Researcher: The surface in question is a mostly helical patch, with a few loop residues, on the molybdopterin molybdenumtransferase MoeA from a Planctomycetales bacterium. The binder meant to cover it is a nanobody, numbered sequentially along its chain rather than by an antibody scheme.

Target sequence: MTHDQAKRLFRKAVECLVDEGGPVKERLLIAYASQLSRIAPSELPPKMVSGFDGFQVKLGQDEVVGDRGNAAAEIAKMSDAEASDIARAVFAMFCDLHDIE

Starting nanobody: QVQLVESGGGLVQAGGSLRLSCAASGRSLGFEFVGWFRQAPGKERDIVAAIIDDDGTTYYADSVKGRFTISRDNAKNTVYLQMNSLKPEDTAVYYCNAISDHPDGNRPRYSWGQGTQVTVSS

Predicted starting complex, target first:
């Protein structure tokens, strides 16, 4: 109801994206694998679920059961600009979840 | 505070094998994420392999699939990268990095270490 777990995971993901040294693709992989991949859609407000699912599709998740770990391959294929766009999308979802306008 | 130390690199002929180790100093007993990365001269640091979640799900870059295996030994608090069928293009400094699963609310982020050099000769 309060979405506390999802809020915490998004906050930690944003911290990985903004504070770590290193290329944006490394920071994105760490943020996703350590934090965002742990979010169940049921932990999100219903209005956010479609956008979050779309985000996960871009990271190579599909309907194949047990093959959720291919995000690193998808991120490796990205340009830095594409990875930066995804990082901005993560920040936008963070703001929506925390009700920051 | 908690540091990761890479070891096991060296010079090896093409087709050979090496096993890299990544060990935490201090009291880290688990990881939410641990990954191996590599940087060849004049190139960006690239992702090689990772253990992505708490059930041990693994990822490999396409260039190393079938040749490299990441594994974890919880008793020794060590993560390994077994590298088989090595090629000259695998020559790089290899680094590990990780995020601890410690419960205190502020997860310690590990600093990048010095890495371990792997050189594959023809």

Modeller: Every effect I describe rests on how a predicted interface is rated, so structures and outcomes alike are computed, not measured.

Researcher: If F33S goes into the binder's CDR1, is the complex predicted to be more or less stable?

Modeller: The starting design has no reliable placement on the target, so F33 has no contacts to report. The variant is predicted to be less stable, and we keep the start. It cannot be placed reliably either, which leaves the cause open.

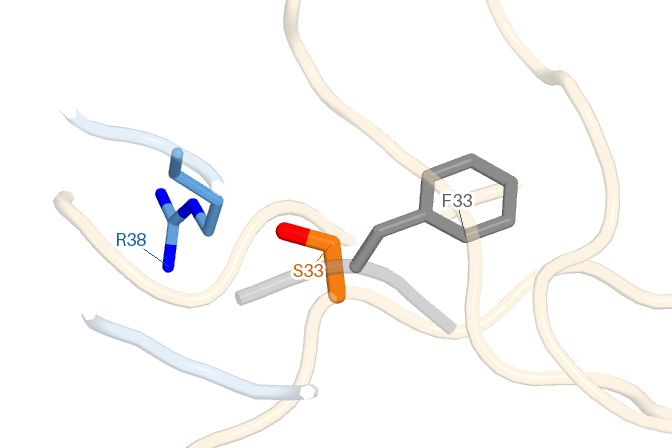
F33S near target R38, with the old binder laid onto the new pose, the old side chain gray, the new one orange and target residues blue. Only one of the repeated predictions is pictured each time, with dashes for its possible hydrogen bonds; only those that persist from model to model count as bonds in the text.

Researcher: Is the variant combining I99V and R107W in CDR3, again with no earlier contacts to go on, worth pursuing for binding?

Modeller: Yes, it is predicted to bind better and becomes the best design so far. There is now a definite pose, with V99 against target S34 and W107 making no lasting contact. The smaller valine may fit the helix more easily, but this pair cannot tell us which substitution helps.

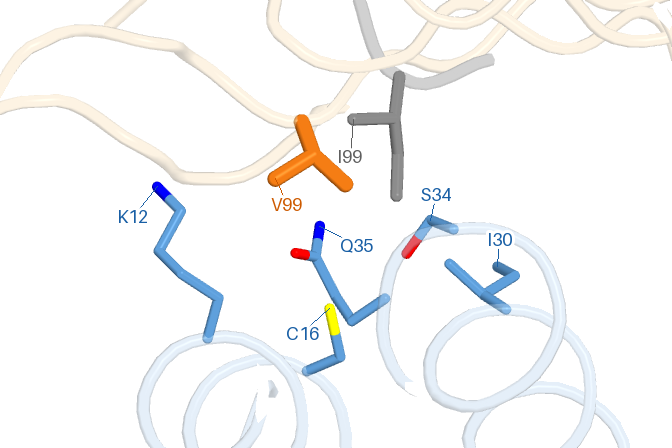
I99V with target K12, C16, I30, S34 and Q35.

Researcher: H102 in CDR3 only grazes target K12. Weaker or stronger: the binder with H102A?

Modeller: Neither, by prediction, so H102 stays. Alanine has no consistent partner on the target, which suggests that the histidine's glancing contact contributes little.

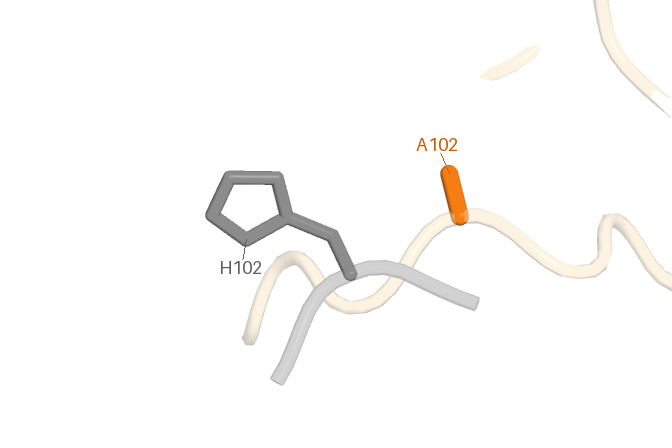
H102A, with no target residue near enough to draw.

Researcher: The binder's V99 rests on target S34. Does V99P hurt binding?

Modeller: Yes, predicted binding suffers badly, and we keep valine. The variant no longer settles into a dependable pose. Proline restricts the backbone and lacks an amide hydrogen, so it may distort the base of CDR3.

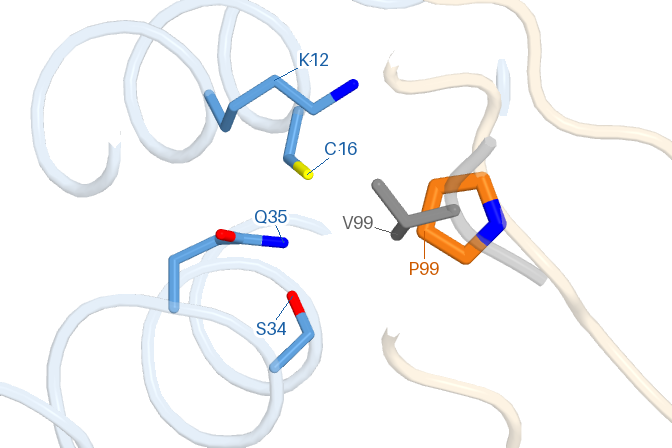
V99P laid onto the earlier design's pose, with target K12, C16, S34 and Q35.

Researcher: T58 in CDR2 has no persistent contact with the target. Does the T58R variant lose or gain affinity?

Modeller: Neither gain nor loss is predicted, and T58 remains. Arginine finds no steady partner despite its reach, so this position probably matters little to the interface.

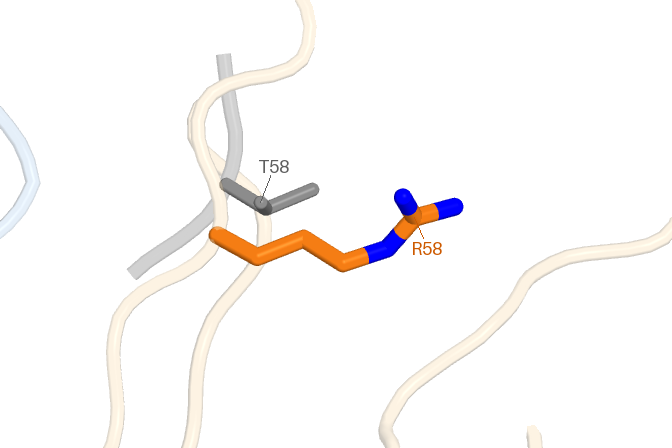
T58R, with no target residue within drawing distance.

Researcher: Its neighbour T57 also lacks a regular contact. With T57A, would the complex be more or less stable?

Modeller: About equally stable in the prediction, so the substitution is not carried forward. Alanine brushes target G66 and R68, apparently too lightly to matter.

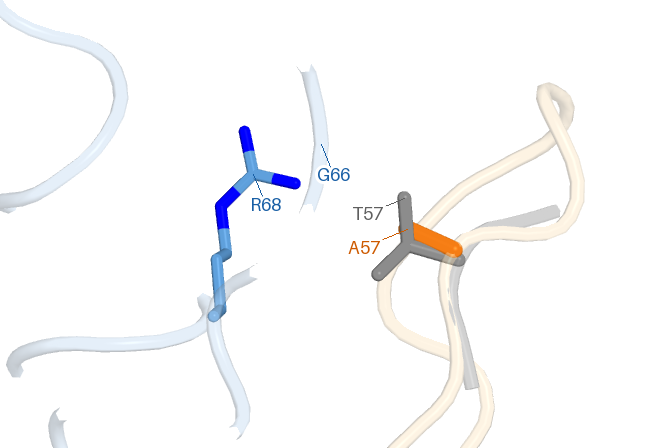
T57A beside target G66 and R68, with the old binder laid onto the new pose.

Researcher: In the best design so far, binder F33 lies against target A33 and S34. Is F33Q worth pursuing?

Modeller: No, it is predicted to bind far worse, and F33 stays. The variant has no trustworthy pose. A flexible, polar glutamine is probably a poor replacement for a flat ring covering two small residues on a helix.

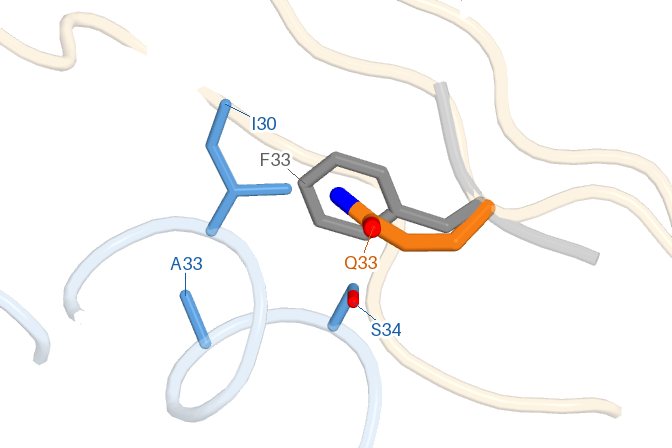
F33Q laid onto the earlier design's pose, with target I30, A33 and S34.

Researcher: Besides that F33 contact, the binder has a backbone hydrogen bond from S100 in CDR3 to target K12. Weaker or stronger: F33H together with S100R?

Modeller: Much weaker, as modelled, and neither is kept. Again the binder cannot be placed with confidence. Histidine is more polar than phenylalanine, and arginine could be repelled by target K12, but either or both may be responsible.

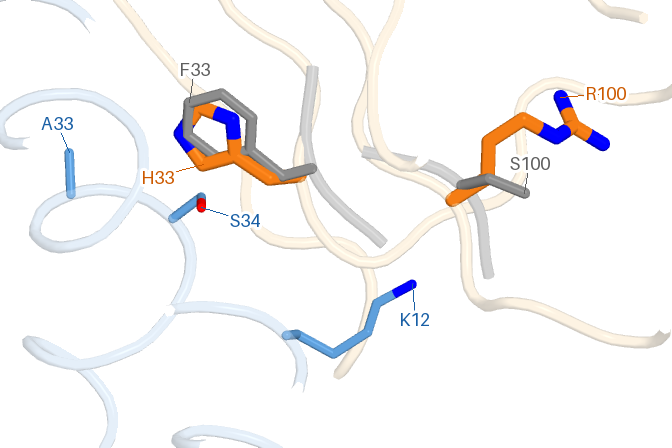
F33H and S100R laid onto the earlier design's pose, with target K12, A33 and S34.

Researcher: Y110 in CDR3 makes no sustained contact with the target. Does Y110I hurt binding?

Modeller: No, it is predicted to help, giving a new best design so far. Isoleucine nestles against target C16, D19 and I30, where a compact hydrophobic side chain seems to fit better than tyrosine. Elsewhere, binder E32 now touches target K12, while binder S100 loses its backbone bond to K12 and binder R109 its salt bridge with target D19.

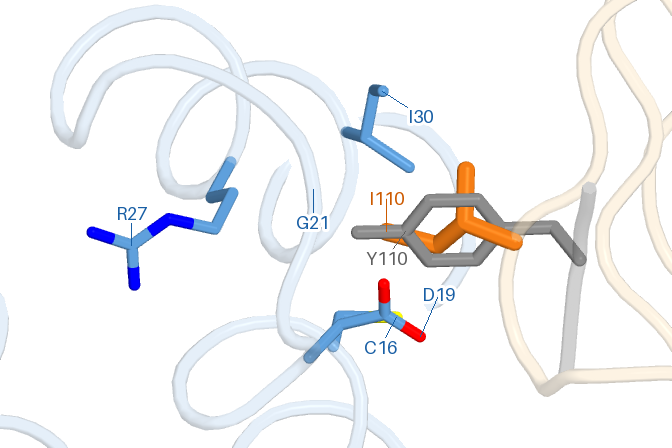
Y110I with target C16, D19, G21, R27 and I30.

Researcher: I52 in CDR2 leans on target R38 and R68. Does the I52W variant lose or gain affinity?

Modeller: It gains predicted affinity and is carried forward. Tryptophan lies against target S34 and R38 and hydrogen-bonds to the S34 backbone, which an isoleucine side chain cannot do. The pose shifts too. Binder D55 gains a salt bridge with target R38, binder Y59 bonds to the backbone of target R68, and binder E44 trades its salt bridge with target K25 for contact with target A76. The benefit may come from both the ring and this resettling.

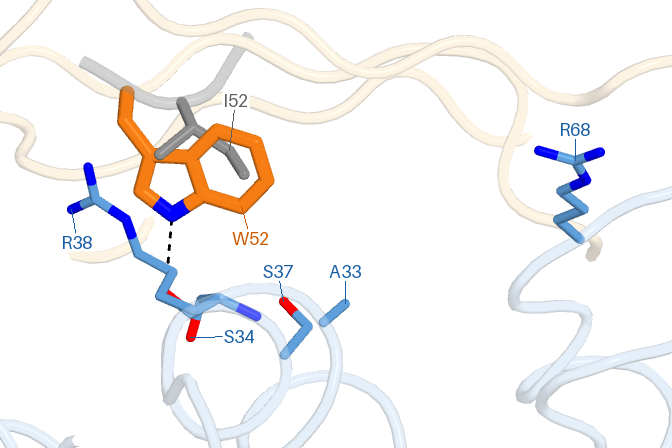
I52W with target A33, S34, S37, R38 and R68.

Researcher: The binder's W107 still has no steady partner. If W107R restores the original residue, is the complex more or less stable?

Modeller: More stable by prediction, making this the best design so far. Arginine sits against target E15, whose negative charge plausibly suits it. As the pose shifts, binder E32 gains a backbone hydrogen bond to target R38, binder I47 meets target L29, and binder W52 bonds to the backbone of target A33. Binder E32, F37 and E44 lose their packing against target K12, I30 and A76, respectively. This hints that I99V drove the earlier paired gain, although the background has since changed.

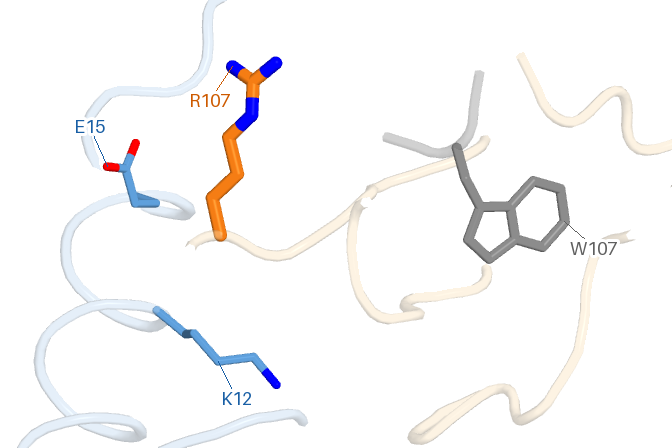
W107R near target K12 and E15, with the old binder laid onto the new pose.

Researcher: N106 in CDR3 just skims target R11 and K12. Is the N106V variant worth pursuing?

Modeller: No, it is expected to bind worse, so N106 stays. Valine holds no contact, and the binder moves. Its F37, W52 and Y59 gain contacts with target I30, R38 and D67, respectively, but it loses the E32 backbone bond to target R38, the I47 contact with target L29 and the D54 salt bridge with target R68. A branched valine may favor a different loop shape.

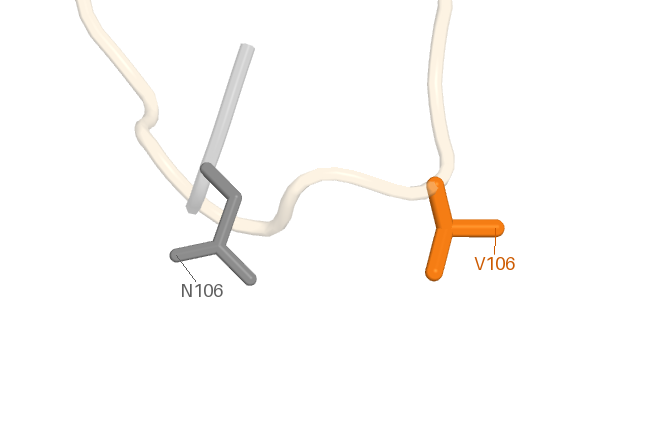
N106V, with the old binder laid onto the new pose and no target residue close enough to show.

Researcher: Binder I110 now sits against target C16 and D19. Weaker or stronger with I110T?

Modeller: Far weaker in the prediction, and we keep isoleucine. Threonine scarcely reaches target D19 and I30, and binder D101 loses its salt bridge with target R8. With tyrosine also doing less well, the site seems to prefer a medium-sized, nonpolar side chain.

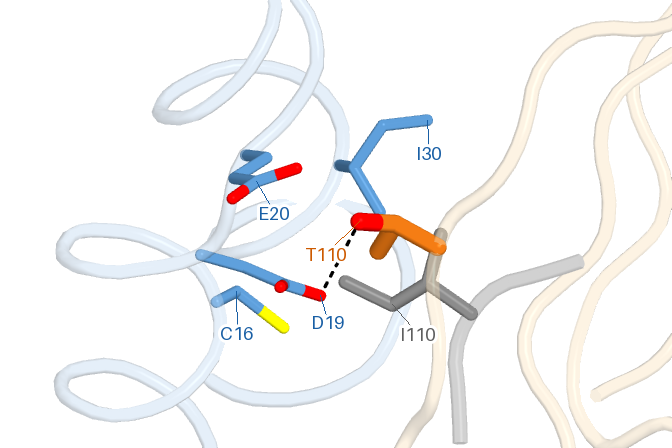
I110T with target C16, D19, E20 and I30.

Researcher: The binder's R107 lies alongside target E15. Does R107N hurt binding?

Modeller: Yes, it hurts predicted binding, so arginine remains. Asparagine hydrogen-bonds to target R11, but the binder loses the E32 backbone bond to target R38 and two links to target R8, the D101 salt bridge and a G105 backbone bond. Both asparagine and tryptophan lack the positive charge that probably suits this spot.

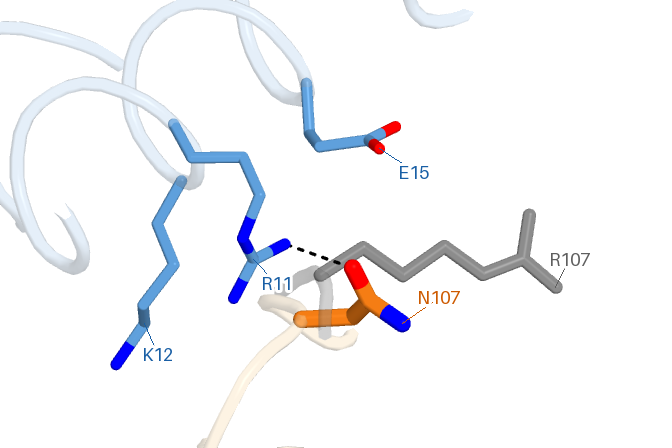
R107N with target R11, K12 and E15.

Researcher: Take that backbone hydrogen bond between G105 in CDR3 and target R8. Does the G105T variant lose or gain affinity?

Modeller: It loses computed affinity and is set aside. Threonine makes no lasting contact, although binder N106 now touches target R8 and binder R107 forms a salt bridge with target E15. Threonine may be uncomfortable in a backbone shape that glycine allows.

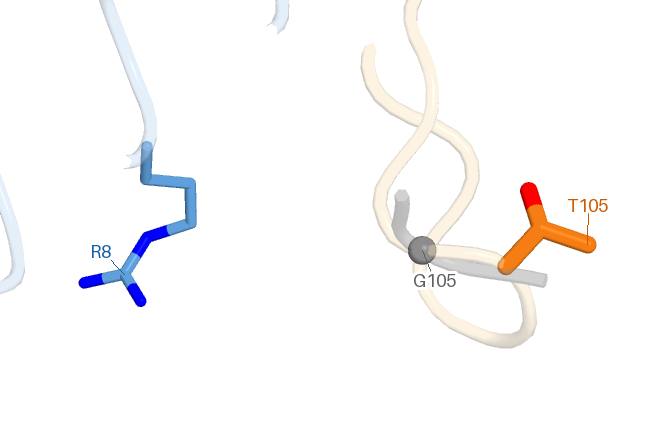
G105T beside target R8.

Researcher: Starting from the same glycine and its bond to target R8, would G105Y make the complex more or less stable?

Modeller: About equally stable, as modelled, and glycine stays. Tyrosine also has no steady contact, so neither the lost bond nor size alone explains the threonine result. Branching close to the backbone might, but the contacts do not settle it.

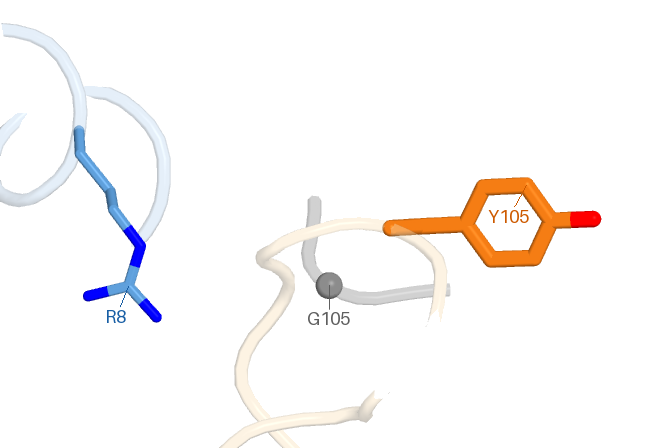
G105Y beside target R8.

Researcher: D54 in CDR2 forms salt bridges with target R38 and R68, and binder V99 rests on target S34. Is the variant with D54I and V99I worth pursuing?

Modeller: No, it is predicted to bind much worse, and both are dropped. I54 only grazes target R68, while I99 contacts target I30 and S34. Binder E32 swaps its backbone bond to target R38 for a salt bridge, and binder D101 and G105 lose their links to target R8. Removing an acid from between two arginines is a plausible cost, but extra bulk at binder position 99 could also contribute.

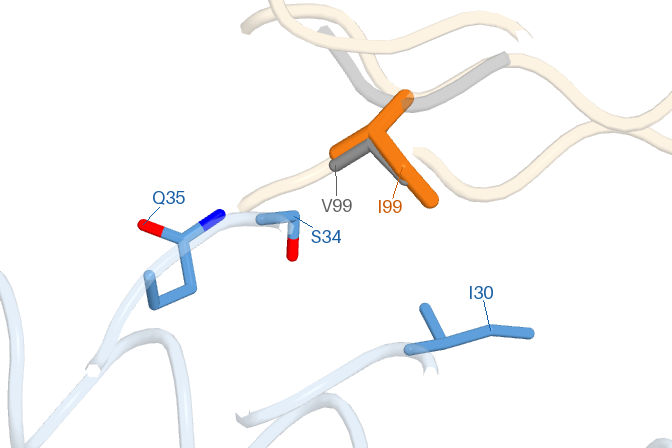
V99I with target I30, S34 and Q35.

Researcher: Binder T57 now lightly touches target R68. Weaker or stronger with T57S?

Modeller: Stronger by prediction, and the substitution is kept. Serine retains the hydroxyl, sheds a methyl group and touches target R68 only lightly too. The contacts do not explain the gain, and alanine here made no clear difference in an earlier design.

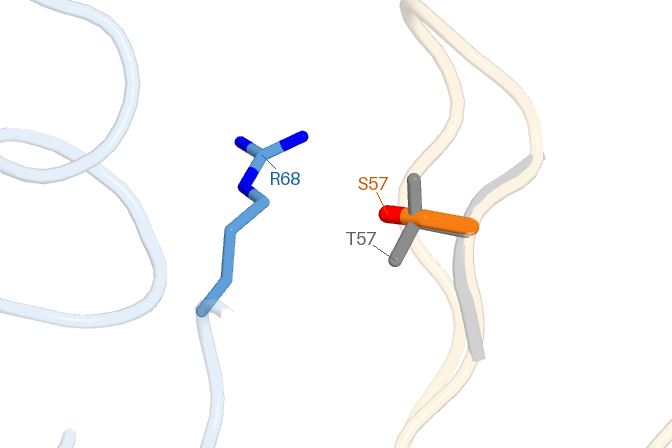
T57S beside target R68.

Researcher: Which design is best overall?

Modeller: The one carrying I52W, T57S, I99V and Y110I, with the original arginine back at position 107. It is predicted to bind far better than the start, with a confidently modelled interface.

Final sequence: QVQLVESGGGLVQAGGSLRLSCAASGRSLGFEFVGWFRQAPGKERDIVAAIWDDDGSTYYADSVKGRFTISRDNAKNTVYLQMNSLKPEDTAVYYCNAVSDHPDGNRPRISWGQGTQVTVSS

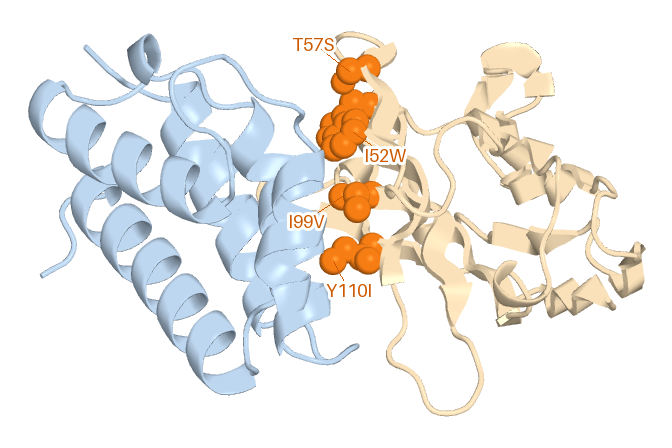
The whole final complex, with the target pale blue, the binder pale orange and side chains that differ from the start as orange spheres.

Researcher: What does this target want from a binder?

Modeller: The predictions favor close packing on its helices. In the binder, that means aromatic F33 and W52 around target A33 and S34, with the tryptophan also bonding to the target backbone, probably a compact valine at 99, and isoleucine at 110 against target C16 and D19. The nanobody's framework extends this patch, with F37 and I47 on target L29 and W112 on target E26 and I30.

Around that core, they favor complementary charges. Binder D53, D54 and D55 face the target's R38 and R68, binder E32 and D101 engage target K12, with D101 also reaching target R8, and binder R107 sits by target E15. Framework E44 and R45 pair with target K25 and E26, respectively. Of these charged binder positions, only 107 is changed on its own, so the rest are supported mainly by the modelled contacts. Serine at 57 and asparagine at 106 are also favored, for less clear reasons.

In the binder, the predictions argue against serine or glutamine at 33, proline at 99, threonine at 105 or 110, valine at 106, and tryptophan or asparagine at 107. They also disfavor F33H paired with S100R, and D54I paired with V99I.